The target was the 1,6-anhydro-N-acetylmuramyl-L-alanine amidase AmpD from Gammaproteobacteria.

Target sequence: MLISNHILDSAKLVRSPNYSERINDYDIRLIVIHCISLPPKIYGNSYIEDFFCNKLNTNDHEYFREIKDLRVSSHVLIKRSGEIIQFVPFNKKAWHAGLSSFKNEENCNEFSIGIELEGYHTEKYTNNQYESLVEVSKALINNYRDLNKDNIVGHSDISPERKEDPGKYFEWSYYLERL

Starting minibinder sequence: MSRLANLSPAERREYRRIRARILRAARRRLRRVAASGLSPAERRVLRRLRRVLTPRELASVVNADAEKAHQIIEKHPRERRLLRKIAALGGPRR

Predicted structure:
């Protein structure tokens, strides 16, 4: 899997409007692993894509009415099947980390890549998701000189107590050993 | 169980330091939202809510943490409109 012009060559491209410019578009030195499901614990739909593109139909679930005005995105989403969807070019700032800190720096969106795993923090992830995550992560590490397997974190690591993802069932050793 | 229970002493210190920084950032963002986007009546309601919401809950609302903001809104139905407004104004749009 290769990166060309900050886009994965083997990912489905679904362009999100929820991005901004990085102050330094070469400052990419952190990967943040998240999880998401809409509604919570429900998988295999397109609601996440809709949410990141401001197209969420609030008549489909009461929960969506509470979040309809939120403007968020990630760079990449990996579905339960291992399908890889990219929303934001890696040189642009996706809106994924929120209030966060890494090595005394706030606003982690500014220098990071956000990868969402379709899932929930109290549940396991699929083998296909790990395979895809390894492929994406290898492509990122090979393309961006300031990335390596030592600067990959969970959202809960940069937003402790505020965020719980990817959760205790995410197999960090399994993932990192394959990079 | 708290994440702190599974960490080394050094990791616990880093965890607490990050948490404190995030809380301070949430206070700054909430102050900005209140000053630029809330009416005097809305600010009065927010002052009451700050007496009953934990700093972590406030951080979740002002940072537009979708699931946790929803949980807080469910507990405060009379303030639902204000809490949604804070979440929308506080989201990370930069």
């Amino acid at each position: 899997m290769l990166i060309s012009n900050h886009i994965l060559d083997s990912a489905k491209l679904v362009r999100s409007p929820n991005y901004s410019e990085r102050i330094n578009d070469y400052d990419i030195r952190l990967i943040v692993i998240h999880c998401i499901s809409l509604p919570p614990k429900i998988y295999g739909n397109s609601y996440i894509e809709d949410f990141f593109c401001n197209k969420l139909n609030t008549n489909d679930h009461e929960y969506f009415r509470e979040i309809k005005d939120l403007r968020v995105s990630s760079h990449v989403l990996i579905k339960r099947s291992g399908e890889i969807i990219q929303f934001v070019p890696f040189n642009k700032k996706a809106w994924h980390a929120g209030l966060s800190s890494f090595k005394n720096e706030e606003n982690c969106n500014e220098f990071s890549i956000g990868i969402e795993l379709e899932g929930y923090h109290t549940e396991k992830y699929t083998n296909n998701q790990y395979e895809s995550l390894v492929e994406v992560s290898k492509a990122l590490i090979n393309n961006y000189r300031d990335l390596n397997k030592d600067n990959i974190v969970g959202h809960s690591d940069i937003s402790p107590e505020r965020k719980e993802d990817p959760g205790k069932y995410f197999e960090w050793s399994y993932y990192l050993e394959r990079l | 169980m708290s994440r702190l229970a599974n960490l080394s002493p050094a990791e616990r210190r880093e965890y607490r330091r990050i948490r404190a920084r995030i809380l301070r950032a949430a206070r700054r963002r909430l102050r900005r939202v209140a000053a630029s986007g809330l009416s005097p009546a809305e600010r009065r309601v927010l002052r009451r809510l700050r007496r009953v919401l934990t700093p972590r809950e406030l951080a979740s609302v002002v940072n537009a943490d979708a699931e946790k903001a929803h949980q807080i809104i469910e507990k405060h139905p009379r303030e639902r409109r204000l809490l949604r407004k804070i979440a929308a104004l506080g989201g990370p749009r930069r």

All structures and binding effects described here were predicted by computation, not measured.

## Round 1: I22F and R29T

The predicted affinity of the I22F/R29T variant sank far below that of the starting design, the first incumbent. Both positions lay in the binder's helix 1, where I22 had rested against target L99 and S100, and R29 against L99. After the mutations, the binder could not be placed reliably on the target.

Phenylalanine may have been too bulky for the space that isoleucine filled, or threonine too short to reach target L99. Because the two came together, neither could be blamed alone. The starting design remained the incumbent.

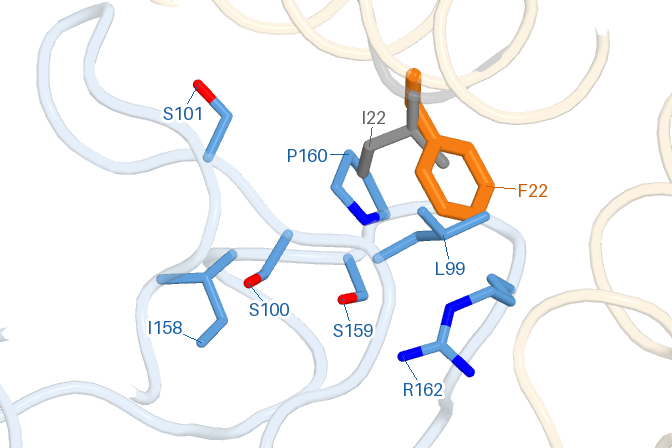
Binder mutation I22F, with the old side chain in gray, the new one in orange, and target L99, S100, S101, I158, S159, P160 and R162 in blue. Each close-up shows one of several predicted models, with close polar atoms joined by dashes; the text goes by what most predictions agree on, which may be fewer bonds.

## Round 2: R21L and I22E

R21L with I22E yielded a binder expected to grip the target far less firmly than the incumbent. Binder R21, in helix 1, had hydrogen-bonded to target S101 and N104 and lain against E106. The variant had no trustworthy bound structure from which to read new contacts.

A leucine side chain cannot form hydrogen bonds, and glutamate at position 22 would bring a charge next to the hydrophobic target residue L99. Burying an unpaired charge is costly, which offered one plausible explanation. Both mutations were dropped.

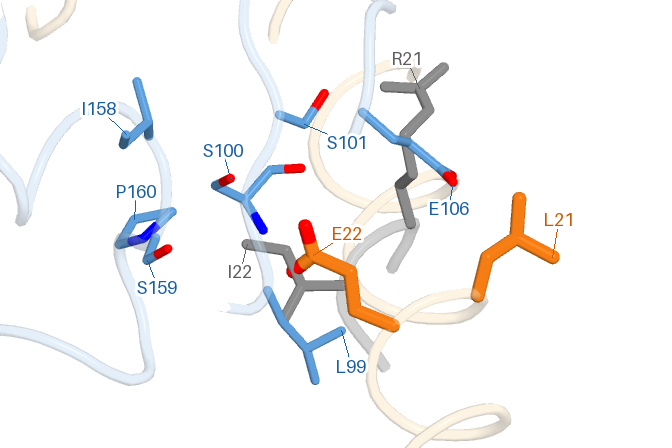
Binder mutations I22E and R21L, with target L99, S100, S101, E106, I158, S159 and P160.

## Round 3: I22Y and E67S

In the I22Y/E67S mutant, modelled binding was greatly diminished. Binder E67, in helix 4, had leaned on target Y120 and hydrogen-bonded to it, while its backbone bonded to target Y63. How the variant would sit on the target was left uncertain.

Serine was probably too short to reach target Y120, and tyrosine at position 22 raised the same possibility of crowding as phenylalanine. Either could have contributed, and the incumbent stood.

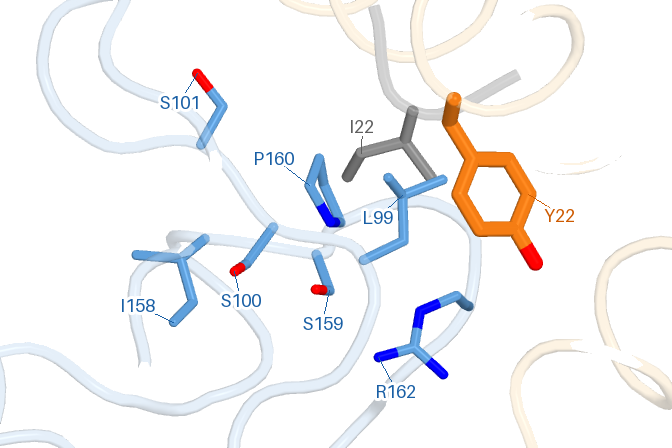
Binder mutation I22Y among target L99, S100, S101, I158, S159, P160 and R162.

## Round 4: I22E and E67N

Pairing I22E with E67N seemed to hurt predicted binding severely. Again, no dependable complex emerged. Glutamate replaced the binder's hydrophobic contact with target L99, while asparagine shortened and neutralized the side chain that had met target Y120.

The pair was discarded. Every variant lacking I22 had fared badly, suggesting a need for a compact aliphatic residue there, although each had also carried a second mutation.

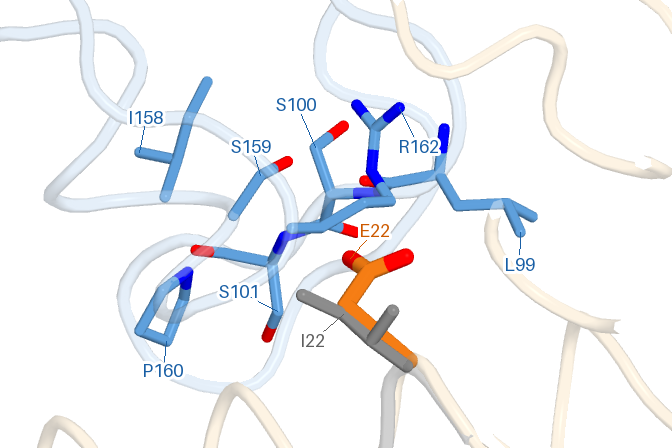
Binder mutation I22E, with the variant laid onto the earlier design's pose beside target L99, S100, S101, I158, S159, P160 and R162.

## Round 5: Y15M and A64G

The computed affinity of the Y15M/A64G variant rose above the incumbent's. In helix 1, binder Y15 had lain against target P160 and hydrogen-bonded to the backbone of E161; methionine kept only the proline contact. In the loop before helix 4, binder A64 had pressed on target L70, which glycine merely grazed. Next door, binder D65 gave up a salt bridge to target K163 and settled against target R162.

These contacts did not readily explain the gain. Methionine's flexibility or glycine's backbone freedom may have allowed a more relaxed fit. Both mutations were carried forward in the new incumbent.

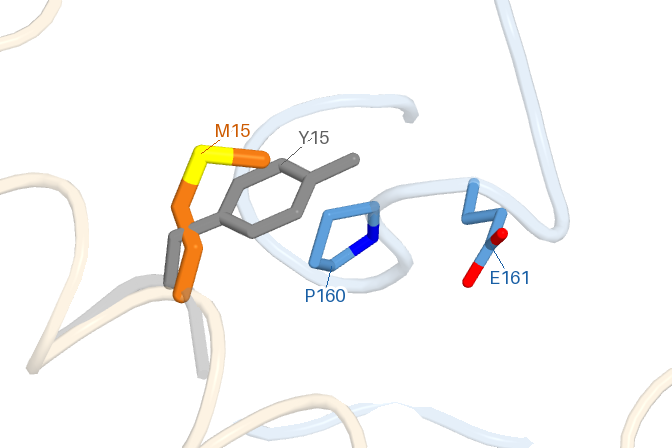
Binder mutation Y15M beside target P160 and E161.

## Round 6: R28M

R28M gave a binder predicted to hold the target about as firmly as the incumbent. Binder R28, in helix 1, had formed a salt bridge with target E106, whereas methionine found no lasting partner.

The bridge therefore appeared to contribute little. This is common for surface ion pairs, whose attraction is largely offset by the cost of displacing water from both charges. With nothing gained, R28 was retained.

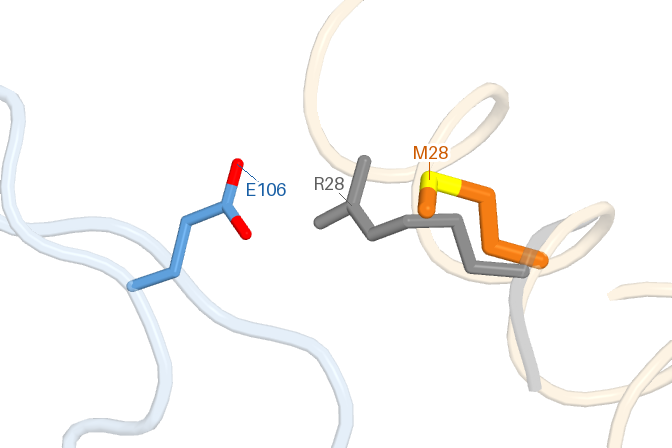
Binder mutation R28M near target E106.

## Round 7: R21H and R93F

For the R21H/R93F mutant, predicted binding was sharply reduced. Histidine at binder position 21 touched target S101 and E106 but lacked arginine's hydrogen bonds to S101 and N104. In the binder's C-terminal loop, R93 had lain against target W95; phenylalanine left that ring and only brushed target G98 and N109. Contacts from binder A88 to target D69 and from binder P92 to target V72 also disappeared.

Those wider losses suggested that the binder's tail had shifted. One or both new rings may have suited their partly polar surroundings poorly, but their effects could not be separated. Neither was kept.

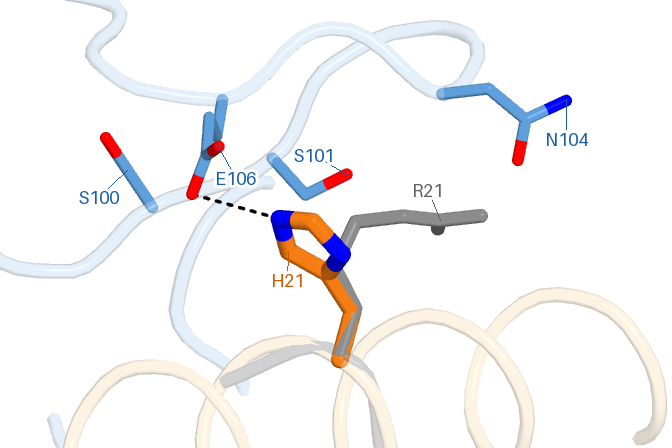
Binder mutation R21H with target S100, S101, N104 and E106.

## Round 8: S60E

S60E appeared to weaken binding in the model. Binder S60, in helix 3, had scarcely reached target R162, and glutamate both packed against it and formed a salt bridge. However, binder D65 lost its own packing and salt bridge with R162 and turned to target K163. Binder K68 also lost a hydrogen bond to the backbone of target E161, though binder R84 gained contact with target E66.

The new carboxylate apparently competed with binder D65 for the same arginine. An added salt bridge has to be weighed against the interactions it displaces. The incumbent kept S60.

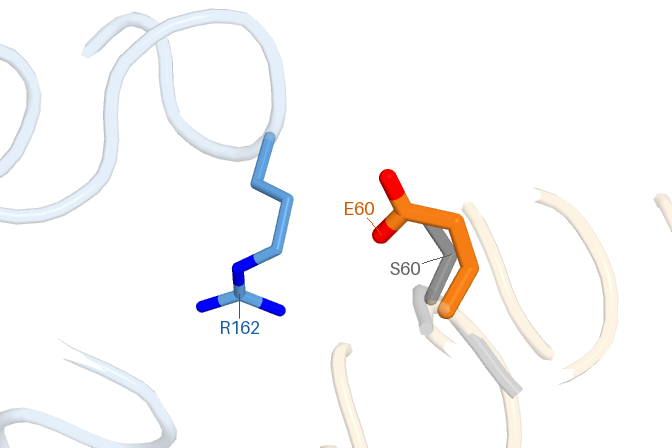
Binder mutation S60E next to target R162.

## Round 9: R93L

The R93L variant's expected affinity fell below the incumbent's. In the binder's tail, leucine sat against target N107 instead of W95, the arginine's partner. Elsewhere, binder R80 gained a salt bridge to target E66, which evidently did not compensate.

Leucine has no polar group to offer an asparagine, and a bulky hydrophobic residue may have drawn the tail into a less favorable position. That reading also fitted the variant containing R93F. R93 stayed.

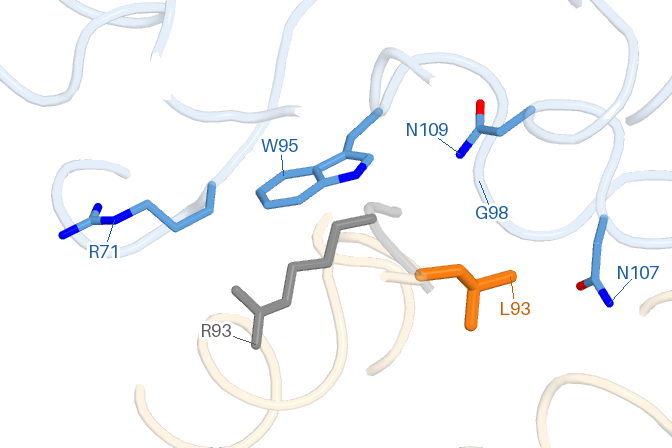
Binder mutation R93L with target R71, W95, G98, N107 and N109.

## Round 10: D65T and E67F

D65T with E67F produced a binder whose modelled grip was far weaker than the incumbent's. Binder D65, in the loop before helix 4, had packed and paired its charge with target R162. Binder E67 had rested against target P40 and Y120, hydrogen-bonding to the latter. The variant adopted no convincing position on the target.

Threonine cannot form a salt bridge, and phenylalanine adds bulk without replacing glutamate's hydrogen bond. At least one of the acidic residues probably mattered considerably, and both were retained.

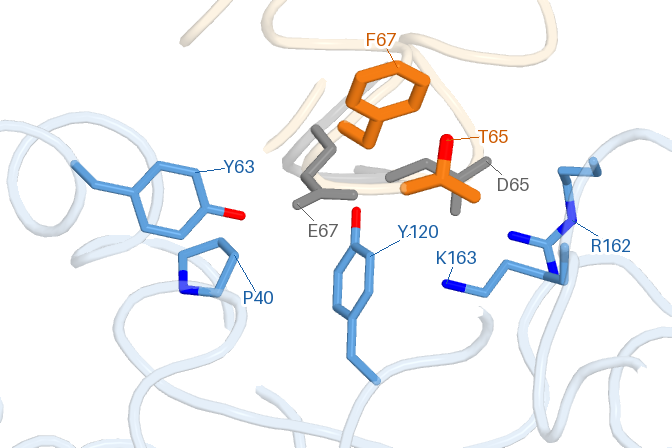
Binder mutations E67F and D65T, with the variant laid onto the earlier design's pose beside target P40, Y63, Y120, R162 and K163.

## Round 11: M15R and R56M

In the M15R/R56M mutant, computed binding was greatly enhanced. Arginine at binder position 15 preserved methionine's contact with target P160 and added a salt bridge to D157 and a hydrogen bond to the backbone of S156. In helix 3, binder M56 gave up arginine's salt bridge to target E161 but lay against both E161 and R162. Binder R84 also came into contact with target E66.

Arginine plausibly suited position 15 because its hydrocarbon stem could cover the proline while its charged tip reached the aspartate. Methionine at 56 may have helped by removing a positive charge near target R162. The credit could not be divided, and both entered the new incumbent.

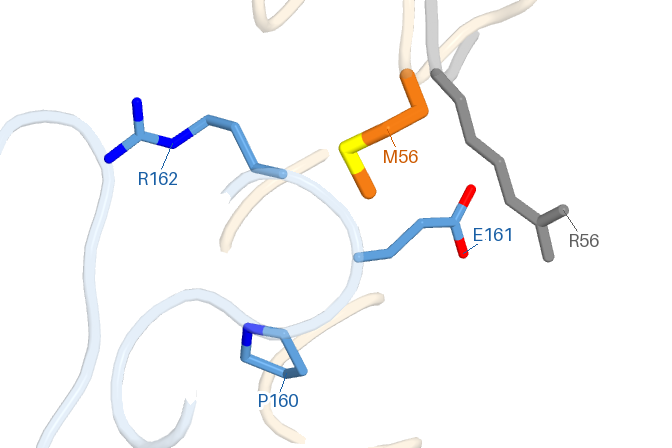
Binder mutation R56M beside target P160, E161 and R162.

## Round 12: A69L

A69L seemed to help predicted binding. Binder A69, in helix 4, had made no consistent contact with the target, and leucine only skimmed target E66. The neighboring binder residue H70 gained a hydrogen bond to E66, while binder K68 lost its bonds to the backbone of target E161 and R162.

So light a touch hardly explained the result. The larger side chain may instead have adjusted or steadied helix 4. This variant became the incumbent.

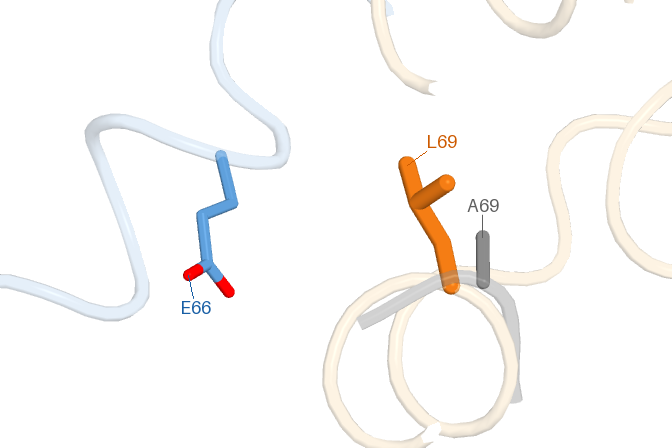
Binder mutation A69L near target E66.

## Round 13: R93S

The R93S variant's predicted affinity stayed about level with the incumbent's. The binder's tail lost the packing of arginine against target W95, and serine made only glancing contact with target R71, V72, W95 and G98.

The tryptophan contact thus looked dispensable. Although the incumbent had changed since round 9, the comparison suggested that R93L had suffered more from adding leucine than from removing arginine. R93S was not adopted.

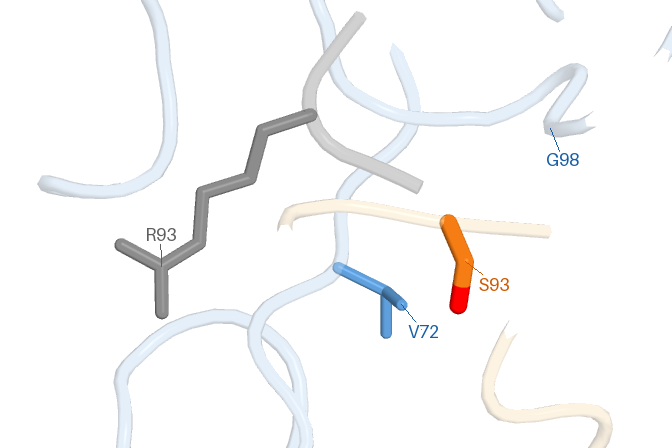
Binder mutation R93S, with the old binder laid onto the new pose beside target V72 and G98.

## Round 14: R21S and R94S

R21S with R94S yielded a binder expected to hold on about as tightly as the incumbent. Binder S21 lost arginine's hydrogen bonds to target S101 and N104 but formed one to E106. At the binder's C terminus, R94 had only grazed target K93, N107, N109 and E110, whereas serine hydrogen-bonded to N107.

A small polar residue may have been adequate at position 21, or a gain at 94 may have masked a loss there. The incumbent was unchanged.

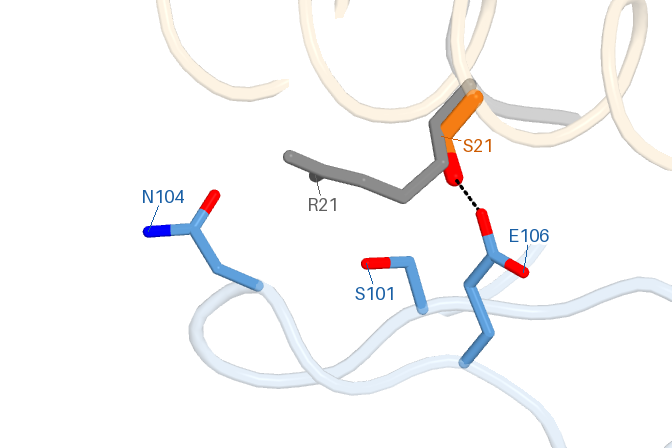
Binder mutation R21S with target S101, N104 and E106.

## Round 15: R3L

In the R3L mutant, modelled binding was essentially preserved. R3, in the binder's N-terminal loop, had formed a salt bridge with target D157 and rested against W172, while leucine made no persistent contact.

Contacts from a presumably mobile terminus may have been worth little, particularly as binder R15 also paired with target D157. The mutation was not carried forward.

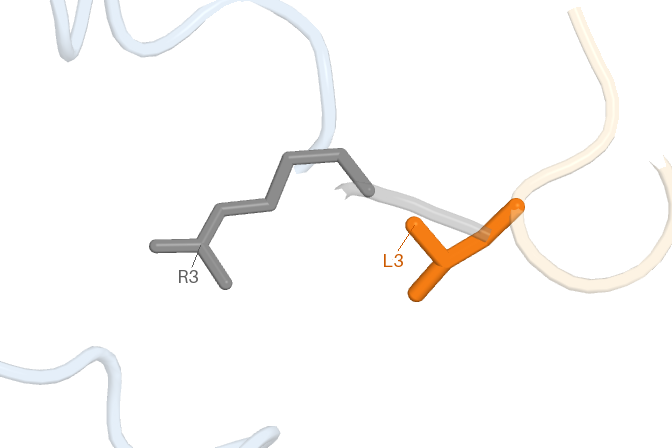
Binder mutation R3L, with the old binder laid onto the new pose and no target residue close enough to be drawn.

## The final design and what the predictions favored

The best design was the incumbent from round 12, carrying Y15R, R56M, A64G and A69L relative to the start. It was predicted to bind far better than the starting design, with a confidently modelled interface.

Final sequence: MSRLANLSPAERRERRRIRARILRAARRRLRRVAASGLSPAERRVLRRLRRVLTPMELASVVNGDAEKLHQIIEKHPRERRLLRKIAALGGPRR

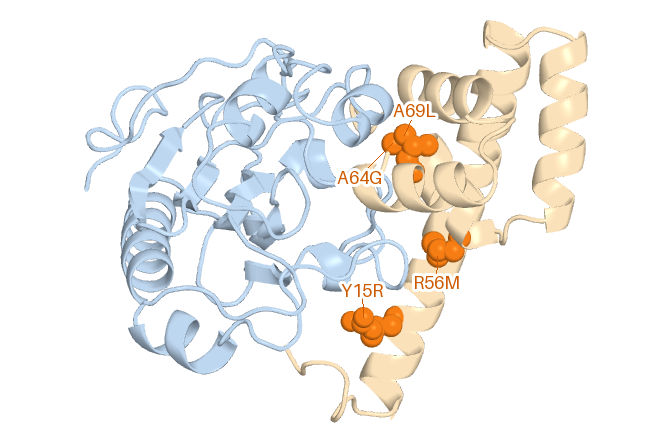
The whole final complex, with the target in pale blue, the binder in pale orange, and the side chains that differ from the start as orange spheres.

Along binder helix 1, the predictions favored a compact hydrophobic residue, I22, against target L99, S100 and S159, and a long cationic one, R15, spanning target P160 and D157. Further along the binder, they favored neutral, flexible M56 beside target E161 and R162, acidic D65 paired with R162, and E67 hydrogen-bonded to target Y120. Glycine at 64 and leucine at 69 accompanied gains with little direct contact. Of these preferences, only that for L69 was isolated by a single mutation. Binder I18, R19, N63 and H70 also lined the interface but were never varied.

Binder positions 3 and 28 tolerated the loss of their salt bridges, position 93 accepted arginine or serine, and position 21 accepted serine alongside R94S. The predictions disfavored variants with an aromatic or acidic residue at 22, a bulky hydrophobic residue at 93, both acids removed from 65 and 67, or an extra acid at 60 that apparently competed for target R162.